Scientist: The target is the addiction module toxin RelE: MELESTPVFDKDVKRLDRSERKLLQELLEKIQQQPEAGKPMEHHANVFSKRTEHRRVVYQVKQQEGKILLLLYKNRDEAYEELRKMKL

The starting nanobody is: QVQLVEYGGGSVQAGGYLRLSCVASGSNSSKYDMGWYRQAPGKERELVASITSHGETDYADSVKGRFTISRDNAKNTVYLQMNSLKPEDTAVYYCAAWSPVRLFDEYWGQGTQVTVSS

Modelled complex:
């Protein structure tokens, strides 16, 4: 399945240092290999999260399009707040 | 693989203008975030302007209102319009491209010299 980003995700990752970018890259590879192995997000069908030490990727699996939409990369509180604003 | 080639560098008097272009080859640049960095002698390389694959722009404070980044995806080209140039803008300007989803897919041009004389 192909990874696709959102403007929110792009902004979240724009200034990460190299060590965090490496951790995030490994996480994105795992998401791409096993999209449904992430934590299901309550109230949002086909939306999952997977974490690094301090942050998580929240993503939506669009099975019929063969795509995984990367929604955000934030700490827990910011992720729940941002997700609540999104119309999925 | 993406290869980046910068054009449009040169010498200009203060108050002048230049337009840099960065032509990408090897793959479709529309998927990449792209930007311009600059490095003056003895200084660290700094981000000047960036444009995401979604068209969102960002600028260093020192260039806001004077520089404009844009892209033409049909030509695989990113532009930097530089107006009201100052001697402090003198640097080597580098084009860069990076993937928002393949975080170590980043590519750099060889740089183009911009010199602004008083």
């Amino acid at each position: 399945m192909e990874l696709e980003s959102t403007p929110v995700f792009d902004k979240d990752v724009k200034r990460l240092d190299r060590s965090e970018r490496k951790l995030l890259q490994e996480l994105l590879e795992k998401i791409q290999q096993q999209p449904e192995a992430g934590k299901p997000m309550e109230h949002h069908a086909n939306v999952f999260s997977k974490r690094t030490e301090h942050r998580r990727v929240v993503y939506q699996v669009k099975q019929q399009e063969g795509k995984i939409l990367l929604l955000l990369y934030k700490n827990r509180d910011e992720a729940y707040e941002e997700l609540r604003k999104m119309k999925l | 693989q993406v290869q980046l080639v910068e054009y449009g560098g040169g010498s200009v008097q203060a108050g002048g203008y230049l337009r840099l272009s960065c032509v990408a080859s090897g793959s479709n640049s529309s998927k990449y975030d792209m930007g311009w960095y600059r490095q003056a002698p003895g200084k660290e390389r700094e981000l000047v302007a960036s444009i995401t694959s979604h068209g969102e722009t960002d600028y260093a404070d020192s260039v806001k209102g004077r520089f404009t980044i844009s892209r033409d995806n049909a030509k695989n080209t990113v532009y930097l319009q530089m107006n009201s140039l100052k001697p402090e803008d003198t640097a080597v300007y580098y084009c860069a491209a990076w993937s928002p989803v393949r975080l170590f897919d980043e590519y750099w041009g060889q740089g183009t010299q911009v010199t602004v004389s008083s």

Colleague: All structures and binding outcomes here are computational estimates, and none has been measured.

Scientist: Numbering straight along each chain, the first mutant is D58L/L103F, in the nanobody's CDR2 and CDR3. What do the original residues touch?

Colleague: The starting design has no reliable placement on RelE, so neither has known partners. With these mutations, predicted affinity falls. The mutant is also unplaced, and the start remains the baseline.

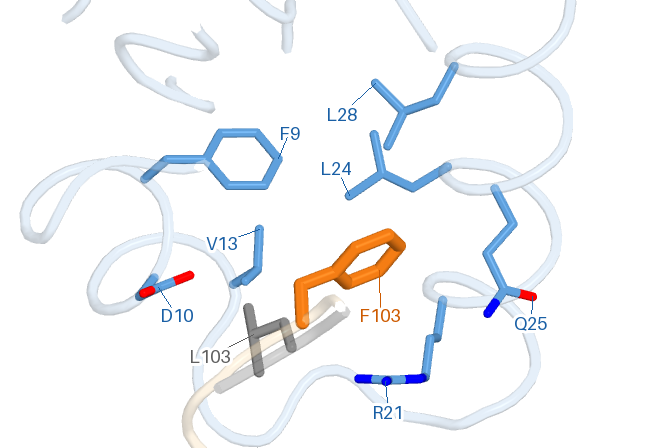
L103F near RelE Val13, Leu24 and Leu28, with the old binder overlaid on the new pose; old side chains are gray, new ones orange and target residues blue. Here and below, any dashes link polar atoms that lie close in one sampled model; the text goes by what most predictions agree on, which may be fewer bonds.

Scientist: What about S53A/S99G, removing hydroxyls from CDR2 and CDR3?

Colleague: Computed binding goes down, and the placement stays uncertain. Glycine may loosen CDR3, but its effect can't be separated from the alanine's.

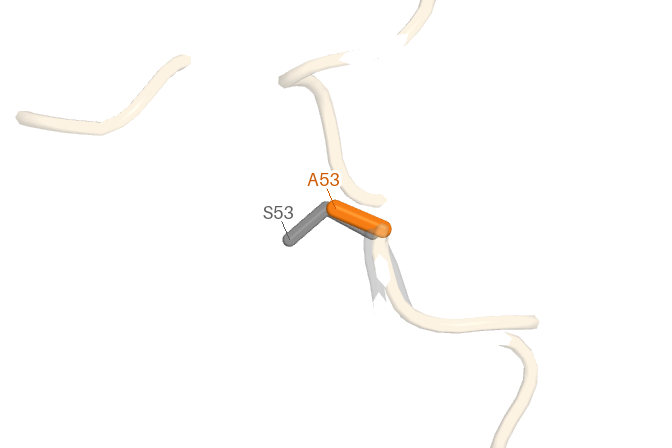
S53A in an overlay, with no RelE residue near enough to draw.

Scientist: And S53K/V101N/F104Q, adding a charge to CDR2 and making CDR3 more polar?

Colleague: Predicted binding is reduced. There are no dependable contacts, before or after, to show which mutation matters.

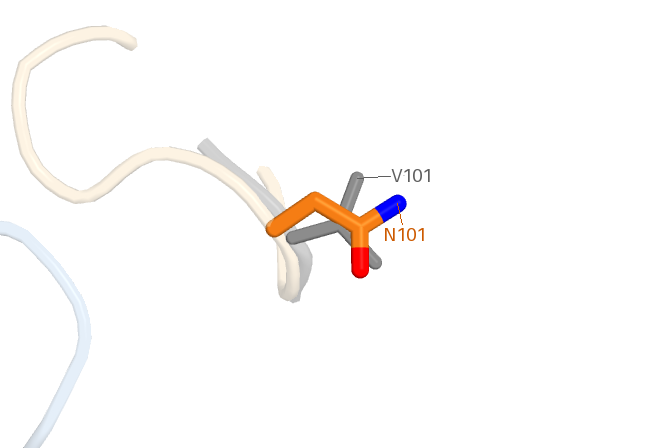
V101N in an overlay, without nearby RelE residues.

Scientist: Suppose we take L103I alone, moving the branch of this CDR3 side chain closer to the backbone.

Colleague: Predicted affinity falls. Neither version docks convincingly, so the reason is unclear.

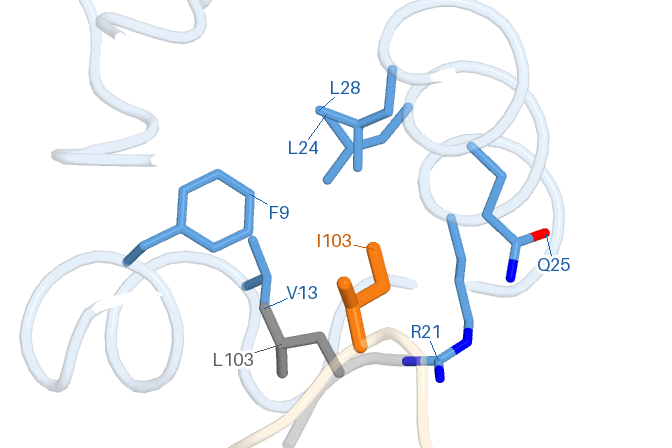
L103I in an overlay, beside RelE Val13, Arg21, Leu24 and Leu28.

Scientist: Next door, F104M trades an aromatic ring for a flexible hydrophobic chain. What happens?

Colleague: Predicted binding is essentially unchanged, with the pose still unresolved. The ring seems dispensable here, but we keep the baseline.

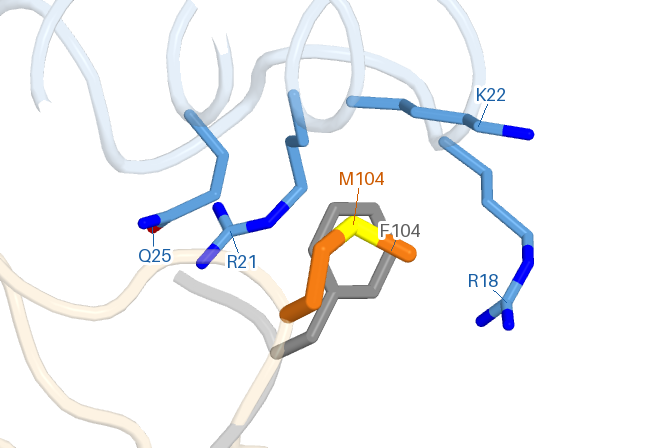
F104M beside RelE Arg18, Arg21, Lys22 and Gln25.

Scientist: How does a larger ring fare, with F104W?

Colleague: Computed binding goes down. Bulk could be the problem, though there is no trustworthy pose in which to look for a clash.

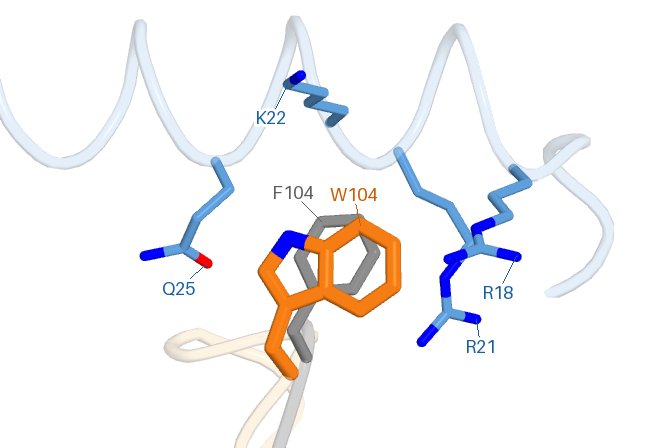
F104W with RelE Arg18, Arg21, Lys22 and Gln25.

Scientist: Back in CDR2, what does H54R do?

Colleague: With that longer, positively charged side chain, predicted binding is reduced. Neither residue has identifiable partners to explain it.

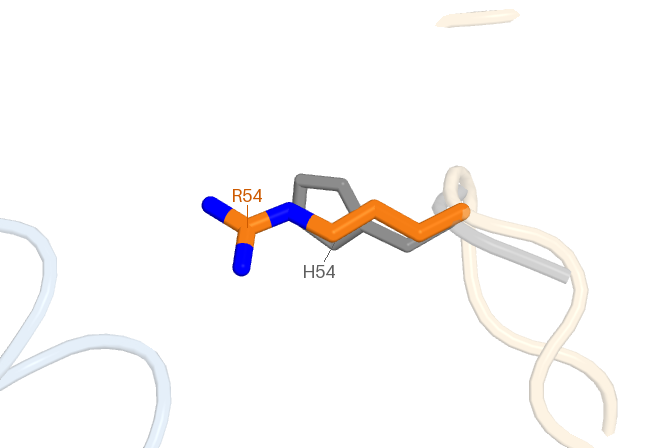
H54R in an overlay, with no RelE residue in drawing range.

Scientist: E56A/V101S removes a CDR2 charge and puts a hydroxyl into CDR3. What is the result?

Colleague: Predicted affinity falls for the pair. The placement remains doubtful, and neither mutation can be singled out.

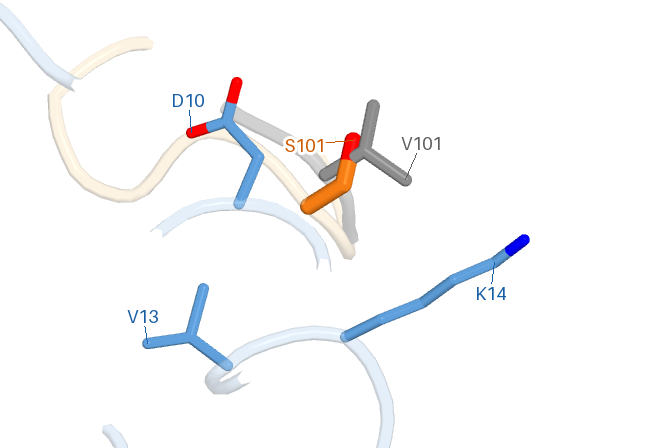
V101S in an overlay, near RelE Asp10, Val13 and Lys14.

Scientist: Does F104Y, keeping the ring and adding a hydroxyl, change anything?

Colleague: Computed binding goes down, again without a settled pose. Tyrosine and tryptophan are both larger and more polar than phenylalanine, and either property might count against them.

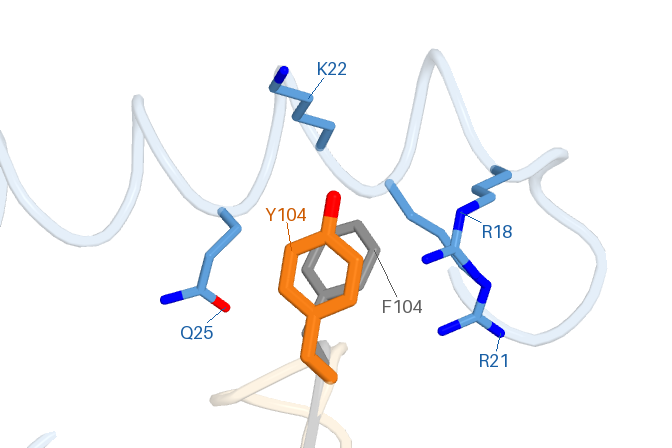
F104Y next to RelE Arg18, Arg21, Lys22 and Gln25.

Scientist: What about P100D, in CDR3?

Colleague: Predicted binding is reduced. Losing proline frees the backbone and aspartate adds a charge, but without a credible complex I can't say which matters. The baseline is still the starting sequence.

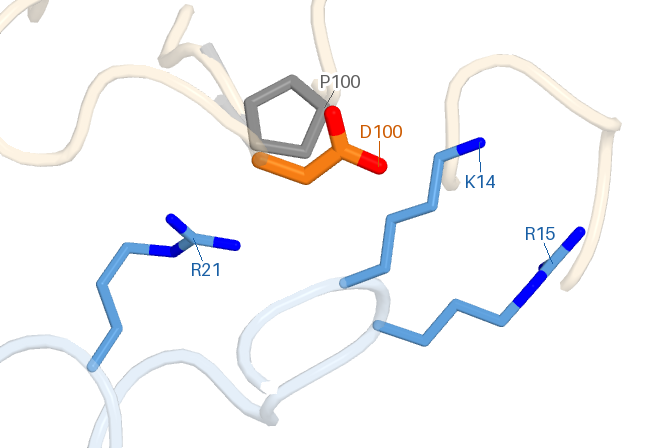
P100D in an overlay, near RelE Lys14, Arg15 and Arg21.

Scientist: Now H54F/F104L puts a hydrophobic ring in CDR2 and a smaller aliphatic residue in CDR3. Neither old residue has known partners. How does it do?

Colleague: Predicted affinity rises, and this becomes the baseline, with a pose clear enough to read. The nanobody's Phe54 lies against RelE Ser5, Thr6, Pro7 and Asp10, where a strand leads into a helix. Its Leu104 rests against RelE's helical residues Arg18, Arg21, Lys22 and Gln25.

Those side chains are polar at their tips, but their carbon stems offer a surface that can suit leucine. The two mutations may anchor separate patches, though neither can be credited alone.

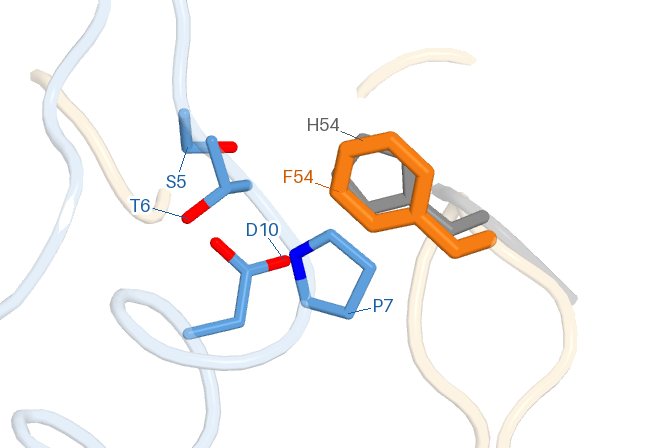
H54F beside RelE Ser5, Thr6, Pro7 and Asp10.

Scientist: On this baseline, what does L103I do, and what is the leucine touching?

Colleague: The nanobody's Leu103 nestles against RelE Leu24 and Leu28, and makes a backbone hydrogen bond with RelE Gln25. With isoleucine, computed binding goes down sharply and the reliable pose is lost. Branching next to the backbone may fit this particular arrangement poorly. The baseline keeps leucine.

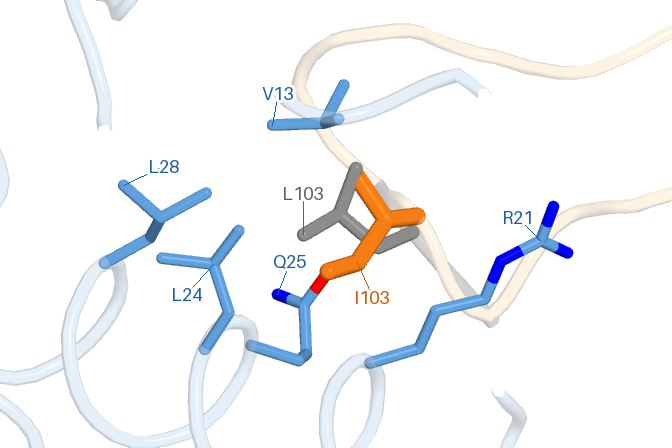
L103I among RelE Val13, Arg21, Leu24, Gln25 and Leu28.

Scientist: Then consider D33S/E56A/L103I. Where do the two acidic residues sit?

Colleague: Asp33, in CDR1, is close to RelE Asp10, putting like charges together. Glu56, in CDR2, only grazes RelE Pro7, and Leu103 sits as before. With all three mutations, predicted binding is improved, giving a new baseline.

The pose shifts. Ser33 just brushes RelE Ser5 and Asp10, and Ala56 settles against Pro7. Ile103 contacts RelE Val13, Arg21, Leu24, Gln25 and Leu28, with backbone hydrogen bonds to Arg21 and Gln25. Elsewhere, the nanobody's Tyr37 meets RelE Lys14 and its Thr52 meets Pro7, while Phe54 leaves Thr6, Pro7 and Asp10 and reaches Glu4.

Removing the acids plausibly relieves repulsion and permits a pose that accommodates isoleucine. Since L103I alone lowers predicted affinity on both earlier baselines, its effect appears to depend on the accompanying mutations. The separate contributions of D33S and E56A are unknown.

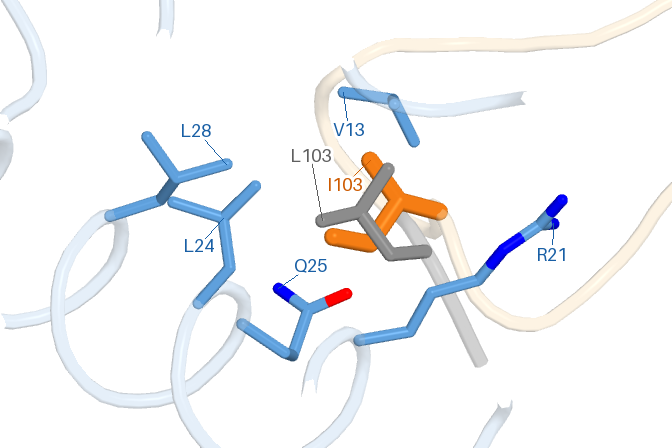
L103I with RelE Val13, Arg21, Leu24, Gln25 and Leu28.

Scientist: What about adding a hydroxyl with F54Y?

Colleague: The nanobody's Phe54 now leans on Glu4 and Leu69, both in RelE strands. With tyrosine, predicted affinity rises, and the mutation joins the baseline. Tyr54 keeps those partners, also contacts RelE Ser5 and forms a hydrogen bond to its backbone. The likely benefit is a polar attachment gained without giving up the ring's packing.

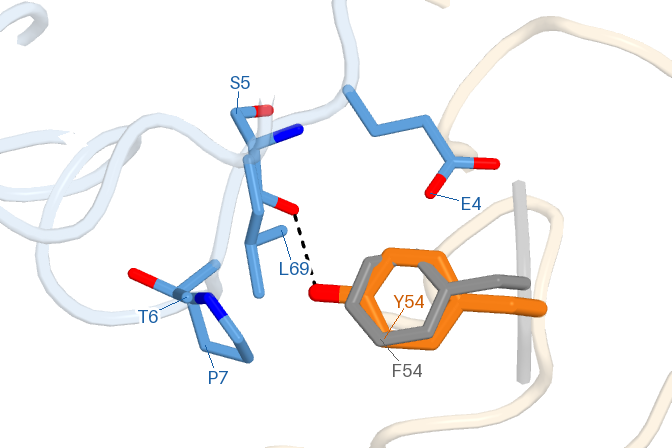
F54Y beside RelE Glu4, Ser5, Thr6, Pro7 and Leu69.

Scientist: And R102N, in CDR3?

Colleague: Arg102 makes only glancing contact with RelE Gln25. Computed binding goes up with asparagine, so it is carried forward. Asn102 is just as marginal against Gln25, and its own contacts don't explain the gain. However, the nanobody's Leu104 acquires a backbone hydrogen bond with RelE Arg18. Dropping a positive charge may help the loop settle against this arginine- and lysine-rich helix.

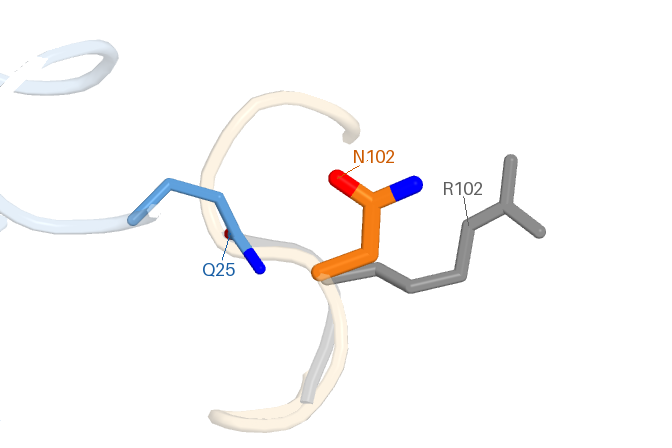
R102N near RelE Gln25.

Scientist: What happens with N28S, in CDR1?

Colleague: Asn28 has no consistent contact with RelE, and predicted binding stays about the same. Serine finds no steady partner either, probably because the position lies outside the interface. The baseline keeps asparagine.

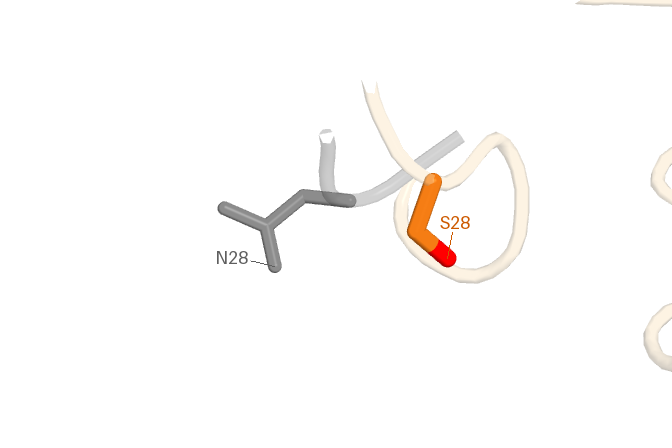
N28S, with no RelE residue close enough to show.

Scientist: Which design comes out best overall?

Colleague: The one carrying D33S/H54Y/E56A/R102N/L103I/F104L. Its predicted binding is greatly improved over the start, and its interface is modelled with confidence.

Its sequence is: QVQLVEYGGGSVQAGGYLRLSCVASGSNSSKYSMGWYRQAPGKERELVASITSYGATDYADSVKGRFTISRDNAKNTVYLQMNSLKPEDTAVYYCAAWSPVNILDEYWGQGTQVTVSS

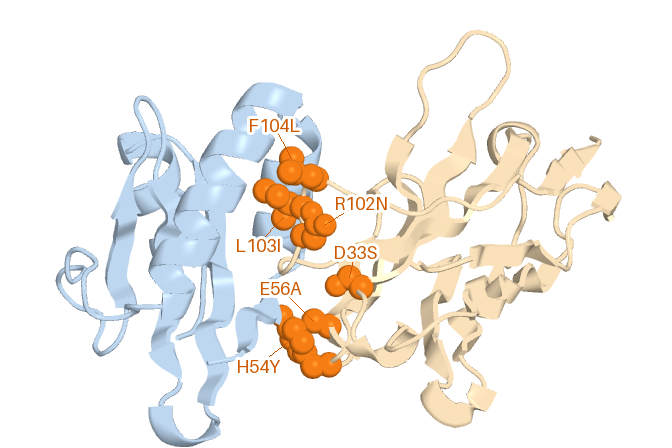
The final complex, with RelE pale blue, the nanobody pale orange and side chains that differ from the start as orange spheres.

Scientist: So what does RelE want from a binder?

Colleague: The predictions favor aliphatic CDR3 residues against its helices. The nanobody's Ile103 covers the hydrophobic patch of RelE Val13, Leu24 and Leu28, while Leu104 lies along Arg21 and Lys22. Backbone hydrogen bonds involving nanobody positions 101, 103 and 104 tie the loop to RelE Gln25, Arg21 and Arg18.

On the strands, they favor a ring that can also hydrogen-bond, with the nanobody's Tyr54 against RelE Glu4, Ser5 and Leu69. The nanobody's Pro100 covers RelE Leu3 through Ser5, and its small Thr52 and Ala56 flank Pro7.

Charge is best matched locally. The nanobody's Asp58 forms a salt bridge with RelE Lys11, and its Glu106 does so with Lys14 and Arg21. Its Trp98 hydrogen-bonds to RelE Asp10, while framework residues Tyr37 and Leu47 support Lys14 and Lys11, respectively.

The predictions favor neutral residues at nanobody positions 33, facing RelE Asp10, and 102, beside the basic helix. Larger rings at 104 and aspartate at 100 look worth avoiding, though that evidence comes from uncertain poses. Isoleucine at 103 is favored only together with Ser33 and Ala56, so even a conservative mutation needs judging in the design that will carry it.